# Sequence changes in a minibinder against a Christiangramia DinB family protein

Target, a DinB family protein from Christiangramia: MSTEEEIENLKFPIGEFEIPEQVSVENIRDYIDEVARLPQALIEEVEHLDQDQLQMVYRPEGWNIRQLVHHIADSHMSAFMRFKWALTEDEPTIKAFNEKGFAELADSKFTPVTLSLGFLKALHAKWIILLENMSTEDFERTFIHPESGFRYSLKQSLANYAWHGKHHLEHIIELKKREGWD

Starting minibinder: MNLFEELEGLDVAEKVRRIEEVLSGDPSEEELDYLVSEEAKRAVNALFSSTDDGPLMAWMVRRRFKERARRSR

Structure prediction before any mutation:
């Protein structure tokens, strides 16, 4: 396997993001289930890691595990707010955030992962209540991303974040496997 | 050098603007076939891989390529 292939596999361990052109009701149910399961799955993979393990990067020039866990929390907090804005306003322009800059802040670099793990449990519990009470029309509501100008429907955003959680979870699982950690 | 190498280093708004310029132009059938290829898919995904909502942005760009190719047929 070439160095380029090795890096690509590290970046996309579950492959690249794909959704069907038509996101079905069955797809939405599956994505909701994936979002619901993420916090506990992440807890199981990281809660026993020591400081040296948490400082291991998941790929060259990537984040370490501690930063990655806090990134998931930051990203999903932002996503939850985007859902609430799109449900309460007419096609709002949301705020993009600088994920690289956020990952370098003190709460990402020096904070115990248990804080973001607990935060994710509470956040995802509220998010699932919201998602399970959304109508078909609610999932068609949109927001605008200011950097690209693209309009995203909430069903597209849901699919993206179901994938996002699994994507980063798999970064951790594959690192643990490469290092021989149990 | 392909289109996506030219776009590296540009901010997201500039990347999208340049892509829209290509799509609004008059690309050849060969260029359209490239834009919907697996090689272009990987290049687009890499181009947005470290941006906020990058995976969904990449998917939206790839969808626009597919739509443009269909209109030319």
């Amino acid at each position: 396997m070439s160095t380029e292939e090795e890096i690509e596999n590290l970046k996309f361990p579950i492959g690249e993001f794909e959704i069907p052109e038509q996101v079905s009701v069955e797809n939405i149910r599956d994505y909701i289930d994936e979002v619901a399961r993420l916090p506990q799955a992440l807890i199981e993979e990281v809660e026993h890691l020591d400081q040296d393990q948490l400082q291991m990067v998941y790929r060259p020039e990537g984040w370490n595990i501690r930063q990655l866990v806090h990134h998931i929390a930051d990203s999903h907090m932002s996503a939850f707010m985007r859902f609430k804005w799109a449900l309460t306003e007419d096609e709002p322009t949301i705020k993009a955030f600088n994920e690289k800059g956020f990952a370098e802040l003190a709460d990402s670099k020096f904070t115990p992962v248990t804080l973001s793990l607990g935060f994710l449990k509470a956040l995802h519990a509220k998010w699932i209540i919201l998602l399970e009470n959304m109508s078909t029309e609610d999932f068609e509501r949109t927001f605008i991303h200011p950097e690209s100008g693209f309009r995203y429907s909430l069903k597209q955003s849901l699919a993206n974040y179901a994938w996002h959680g699994k994507h980063h979870l798999e970064h951790i699982i594959e690192l643990k496997k490469r290092e021989g950690w149990d | 050098m392909n289109l996506f190498e030219e776009l590296e280093g540009l901010d997201v708004a500039e990347k999208v603007r340049r892509i829209e310029e290509v799509l609004s132009g008059d690309p050849s059938e060969e260029e359209l076939d490239y834009l919907v290829s697996e090689e272009a898919k990987r290049a687009v995904n890499a181009l947005f891989s470290s941006t906020d909502d990058g995976p969904l942005m990449a998917w939206m760009v790839r969808r626009r390529f597919k739509e443009r190719a269909r209109r030319s047929r």

All structures and effects on binding described here are computed, and none has been tested by experiment.

Mutant 1. K41Y with V61N is predicted to be very harmful relative to the starting design, which remains the parent sequence. In the parent, binder Lys41 (helix 4) forms a salt bridge with target Glu18, and binder Val61 (helix 5) rests against target Phe150. The mutant cannot be placed reliably on the target. Losing the charge pair or putting a polar amide beside an aromatic ring could be responsible.

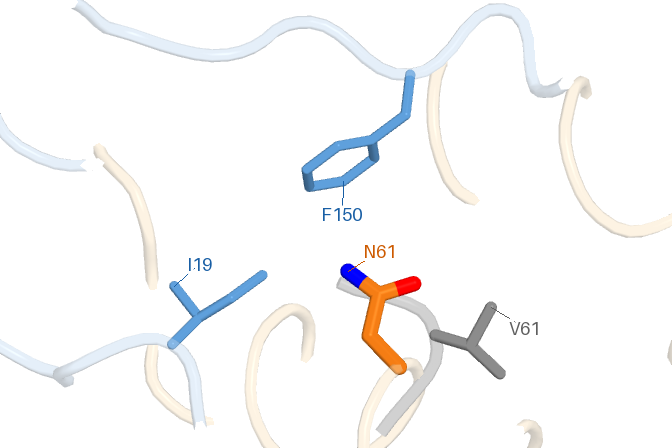
V61N with target Ile19 and Phe150, showing the old side chain in gray, the new one in orange and target residues in blue. In every panel, a dashed line is a polar contact in that particular model; the text counts only contacts that most of the models share.

Mutant 2. R42Y and S49Q together are also predicted to do serious harm and are discarded. Binder Arg42 (helix 4) only grazes target Glu8 and Glu16, as binder loop residue Ser49 does target Phe12. These marginal contacts do not explain why the mutant lacks a dependable binding mode.

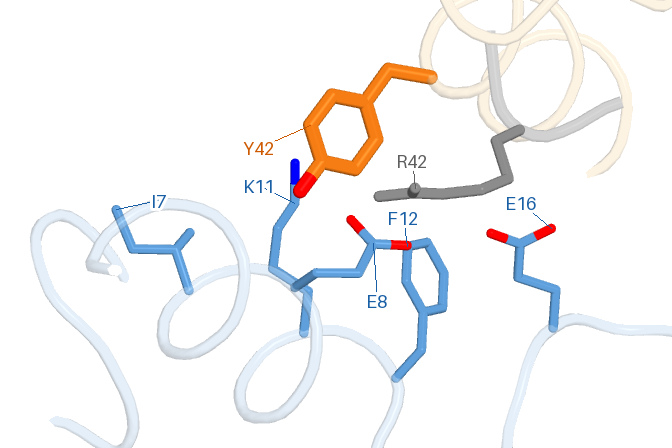
R42Y laid onto the parent's pose, with target Ile7, Glu8, Lys11, Phe12 and Glu16.

Mutant 3. The prediction for D52L with R64F is harmful, so the parent sequence stands. Binder Asp52 (helix 5) pairs with target Arg82 and hydrogen-bonds to target His145. Leucine can do neither and lies among target Ser75, Phe97, Tyr161 and His164, while binder Asp53 changes hydrogen-bond partners. Binder Phe64 meets target Phe150 as the arginine did, suggesting that the cost lies in the disturbed polar network.

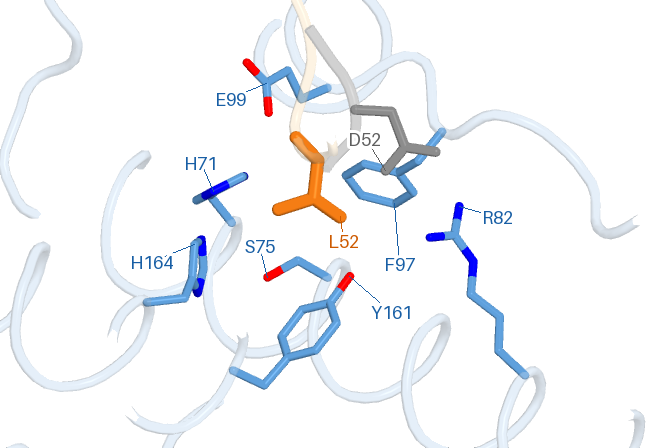
D52L among target residues including Ser75, Arg82, Phe97, Tyr161 and His164.

Mutant 4. Combining R42W and N45L in helix 4 is predicted to be very harmful, and neither is kept. Leucine cannot reproduce the hydrogen bond from binder Asn45 to target Glu16, and tryptophan removes a positive charge near target Glu8 and Glu16. No reliable complex emerges, perhaps because hydrophobic side chains suit this acidic patch poorly.

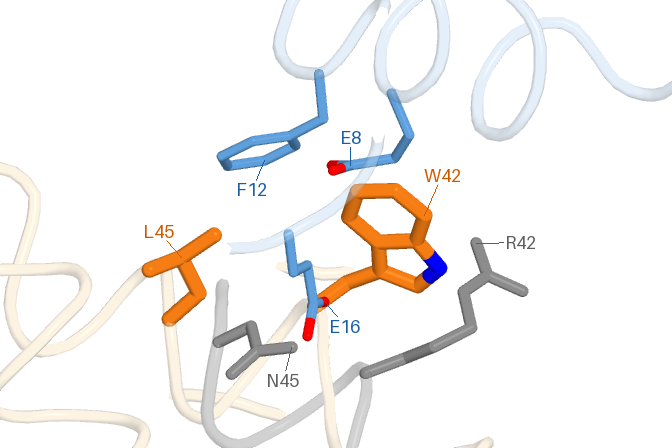
R42W and N45L with target Glu8, Phe12 and Glu16.

Mutant 5. S50D with P55R is predicted to be helpful, and both enter the parent sequence. Binder loop residue Ser50 hardly reaches the target, whereas Asp50 forms salt bridges with target Lys11 and Arg59. In helix 5, binder Pro55 touches target Phe17 and Trp163, while its arginine replacement meets target Phe12. Binder Asp52 also leaves target Arg82, Phe97 and His145 to hydrogen-bond with target His71 and Ser75. The new charge pairing plausibly contributes, but neither change is tested alone.

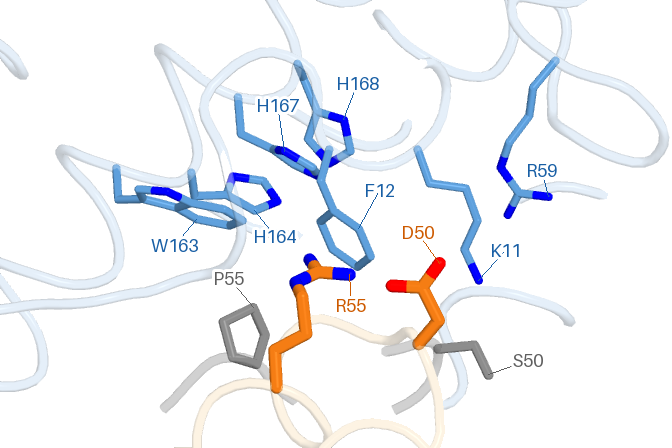
P55R and S50D with target residues including Lys11, Phe12, Arg59 and Trp163.

Mutant 6. K66R with R70K, late in helix 5, is predicted to be harmless but no improvement, and is not adopted. Binder Arg66 gains a salt bridge to target Glu21, and binder Lys70 preserves the existing one. Either basic side chain appears adequate here.

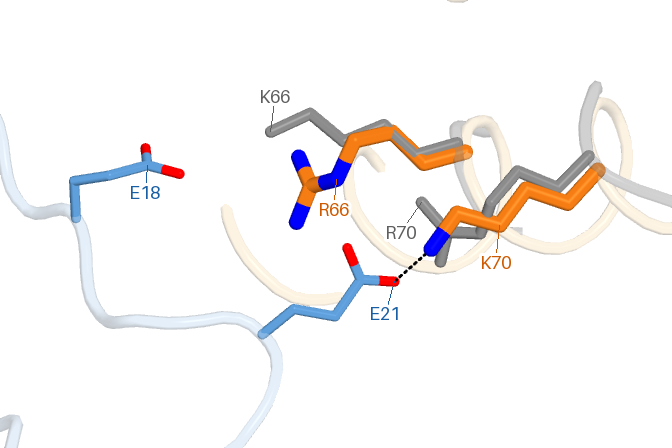
R70K and K66R with target Glu18 and Glu21.

Mutant 7. Severe harm is predicted for L56I with R63P, and both are dropped. Binder Leu56 nestles against target Phe17, Tyr152 and Asn160, while binder Arg63 only skims target Glu21 and Gln156. The mutant's placement is uncertain. Proline probably disrupts helix 5, which carries most of the interface, though the β-branched isoleucine may also fit badly.

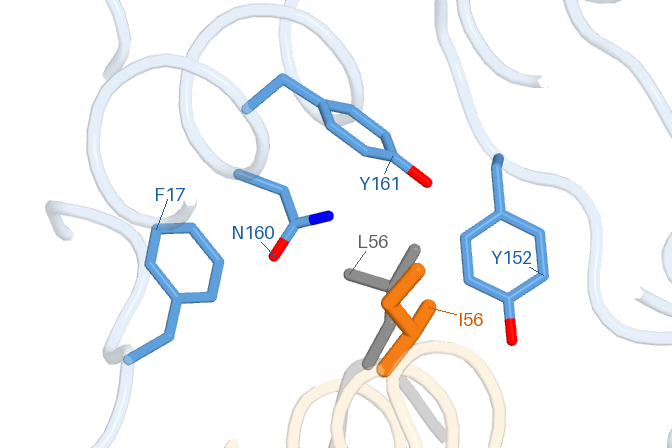
L56I with target Phe17, Tyr152, Asn160 and Tyr161.

Mutant 8. L56Q with W59I, both in helix 5, is predicted to be harmful and is set aside. Binder Gln56 keeps contact with target Tyr152 and Asn160 but loses target Phe17. Binder Trp59 spans target Phe17, Ile19 and Gln156, of which isoleucine reaches only Phe17. Binder Arg62 also loses its hydrogen bond to that residue's backbone. Poorer coverage of this hydrophobic target loop is a likely cause.

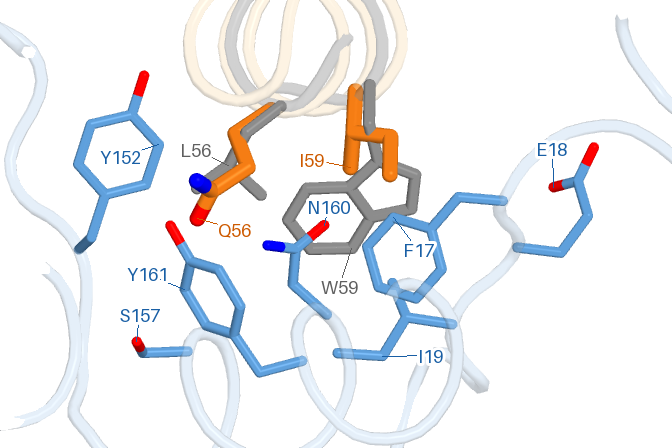
L56Q and W59I with target residues including Phe17, Ile19, Tyr152 and Asn160.

Mutant 9. V16L and R63E have a harmful predicted effect, leaving the parent sequence unchanged. Binder Leu16 (helix 2) touches target Ser148 and Phe150, as valine did. Binder Glu63 replaces a peripheral arginine with a negative charge close to target Glu18. Repulsion may matter, as may the contacts lost between binder Val12 and target Ser148, and between binder Met57 and target His145.

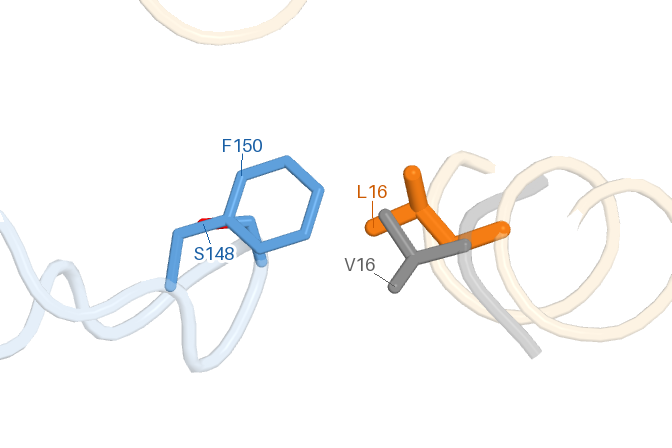
V16L with target Ser148 and Phe150.

Mutant 10. V12F with D50E is predicted to be very harmful and is rejected. Binder Val12 (helix 2) sits against target Glu147 and Ser148, but phenylalanine retains only the former. Binder Glu50 keeps the salt bridges to target Lys11 and Arg59, while binder Asp52, Asp53 and Arg55 shift partners. Both replacements are larger and may strain the fit, but the contacts do not account for so large a penalty.

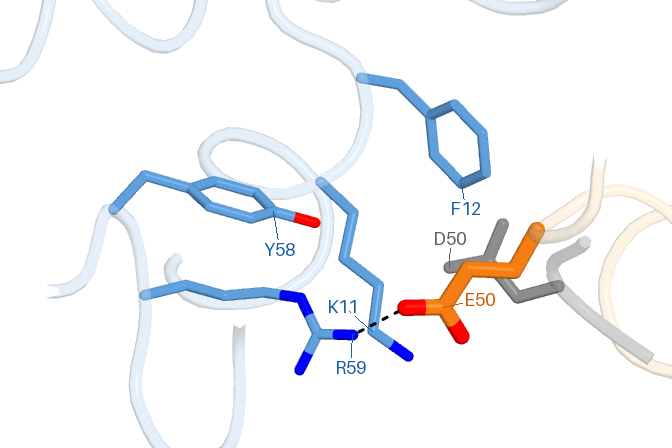
D50E with target Lys11, Phe12, Tyr58 and Arg59.

Mutant 11. A13H paired with M60V is predicted to be highly harmful, so neither carries forward. Binder His13 (helix 2) adds a hydrogen bond to the backbone of target Glu147, which alanine scarcely reaches. Binder Val60 (helix 5) still meets target Phe150 and Tyr152, as methionine did. The contacts leave the result unexplained, although valine is shorter and less favorable in a helix.

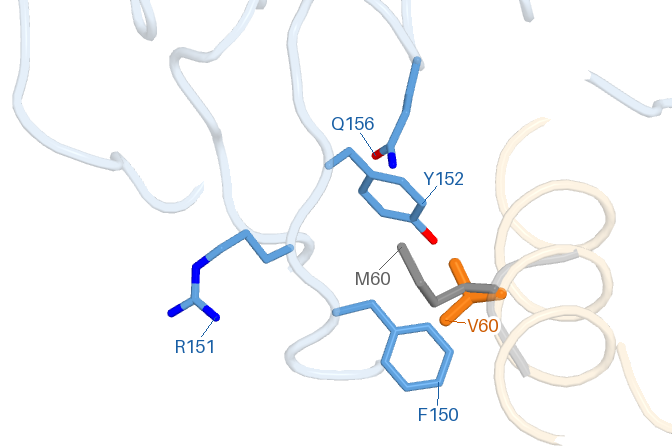
M60V with target Phe150, Arg151, Tyr152 and Gln156.

Mutant 12. For T51S with L56M the prediction is helpful, and this mutant becomes the parent sequence. Both positions keep their partners: target Glu99 for binder loop residue Ser51, and target Phe17, Tyr152 and Asn160 for binder Met56. Nearby, binder Asp52 and Asp53 engage target Phe97, and binder Arg55 moves from target Phe12 to Phe17. The same shifts occur in mutant 10, so they cannot alone explain the gain. Flexible methionine may fit its aromatic neighbors better, but its effect is not separated from the serine's.

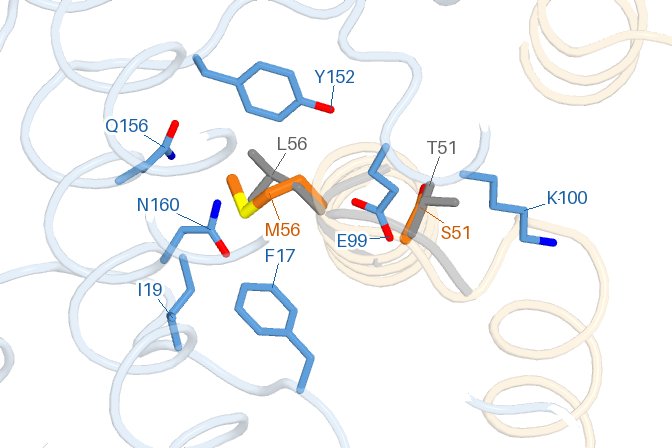
L56M and T51S with target residues including Phe17, Glu99, Tyr152 and Asn160.

Mutant 13. S51D with D53Q is predicted to be very harmful and is not retained. Binder Asp51 brings a like charge beside target Glu99. Binder Gln53 (helix 5) still hydrogen-bonds to target His145, but loses the aspartate's salt bridge to target Arg82 and its hydrogen bond to the target Phe97 backbone. Both changes appear to worsen charge complementarity.

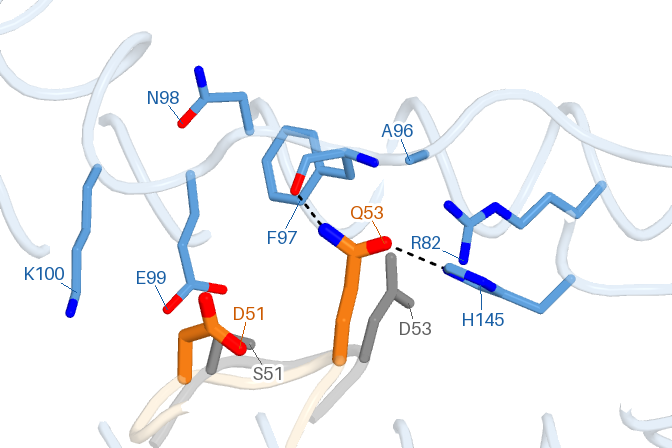
D53Q and S51D with target residues including Arg82, Phe97, Glu99 and His145.

Mutant 14. A43K and M60K are predicted to be harmless, with no gain to displace the parent sequence. Binder position 43 (helix 4) makes no stable target contact either way. Binder Lys60 lies along target Phe150 and Tyr152 and adds a hydrogen bond to the target Arg151 backbone. Its long aliphatic chain may stand in for methionine, with the new bond offset by losses such as that between binder Trp59 and the target Ile19 backbone.

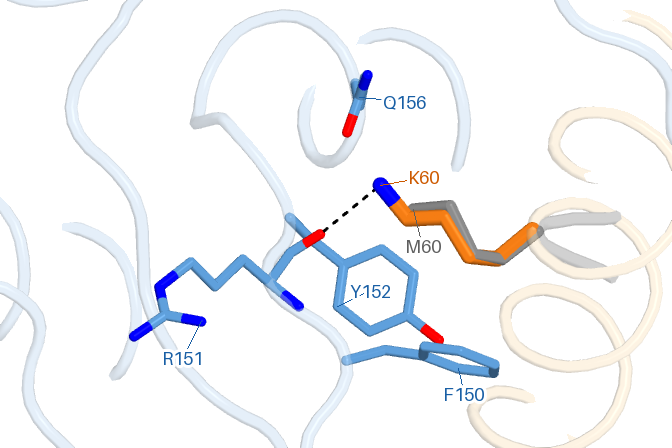
M60K with target Phe150, Arg151, Tyr152 and Gln156.

Mutant 15. A strongly harmful effect is predicted for D52H with M57R, both in helix 5, and they are discarded. Binder His52 keeps a hydrogen bond to target His164 but loses the one to target Ser75. Binder Arg57 trades methionine's packing against target His145 for a hydrogen bond and gains a salt bridge to target Glu147. Crowding or the cost of burying charge may outweigh these additions.

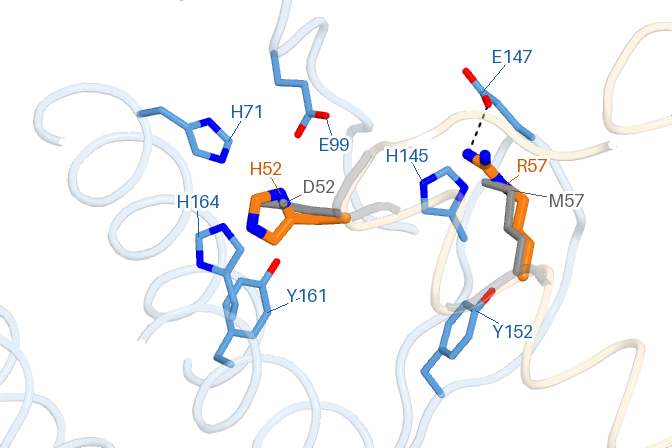
D52H and M57R with target residues including His145, Glu147, Tyr161 and His164.

The best design overall is mutant 12, which carries S50D, T51S, P55R and L56M and is predicted to be far better than the starting minibinder.

Final sequence: MNLFEELEGLDVAEKVRRIEEVLSGDPSEEELDYLVSEEAKRAVNALFSDSDDGRMMAWMVRRRFKERARRSR

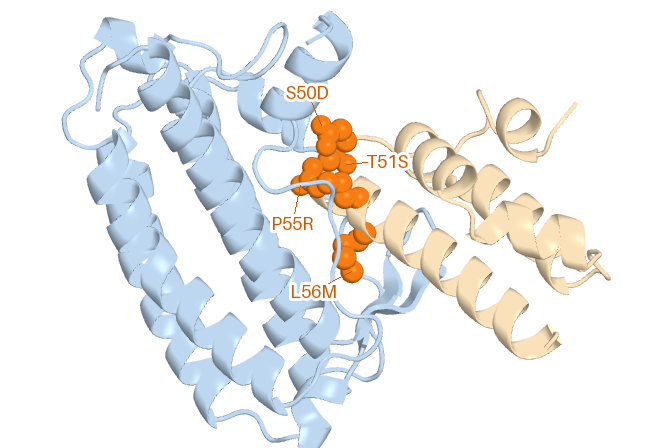
The final complex, with the target in pale blue, the binder in pale orange and side chains that differ from the start as orange spheres.

The predictions favor an interface built on binder helix 5 and the preceding loop, though paired changes make each single-position preference an inference. At the polar end, they favor short acidic side chains: binder Asp50 near target Arg59, Asp52 near target Ser75 and His164, and Asp53 near target Arg82 and His145. Binder position 51 appears best kept small and neutral beside target Glu99.

Further along, the target's Phe17, Ile19, Phe150, Tyr152 and Trp163 favor long or hydrophobic partners, supplied by binder Arg55, Met56, Met57, Trp59, Val61 and methionine or lysine at position 60. At the edges, the favored design keeps binder Val12 and Val16 against target Ser148, binder Asn45 at target Glu16, and basic binder residues 62, 66 and 70 facing target Glu18 and Glu21. The predictions argue against new acidic residues beside target glutamates, proline in the middle of helix 5, β-branched replacements at binder positions 56, 59 and 60, and larger substitutes for the three aspartates.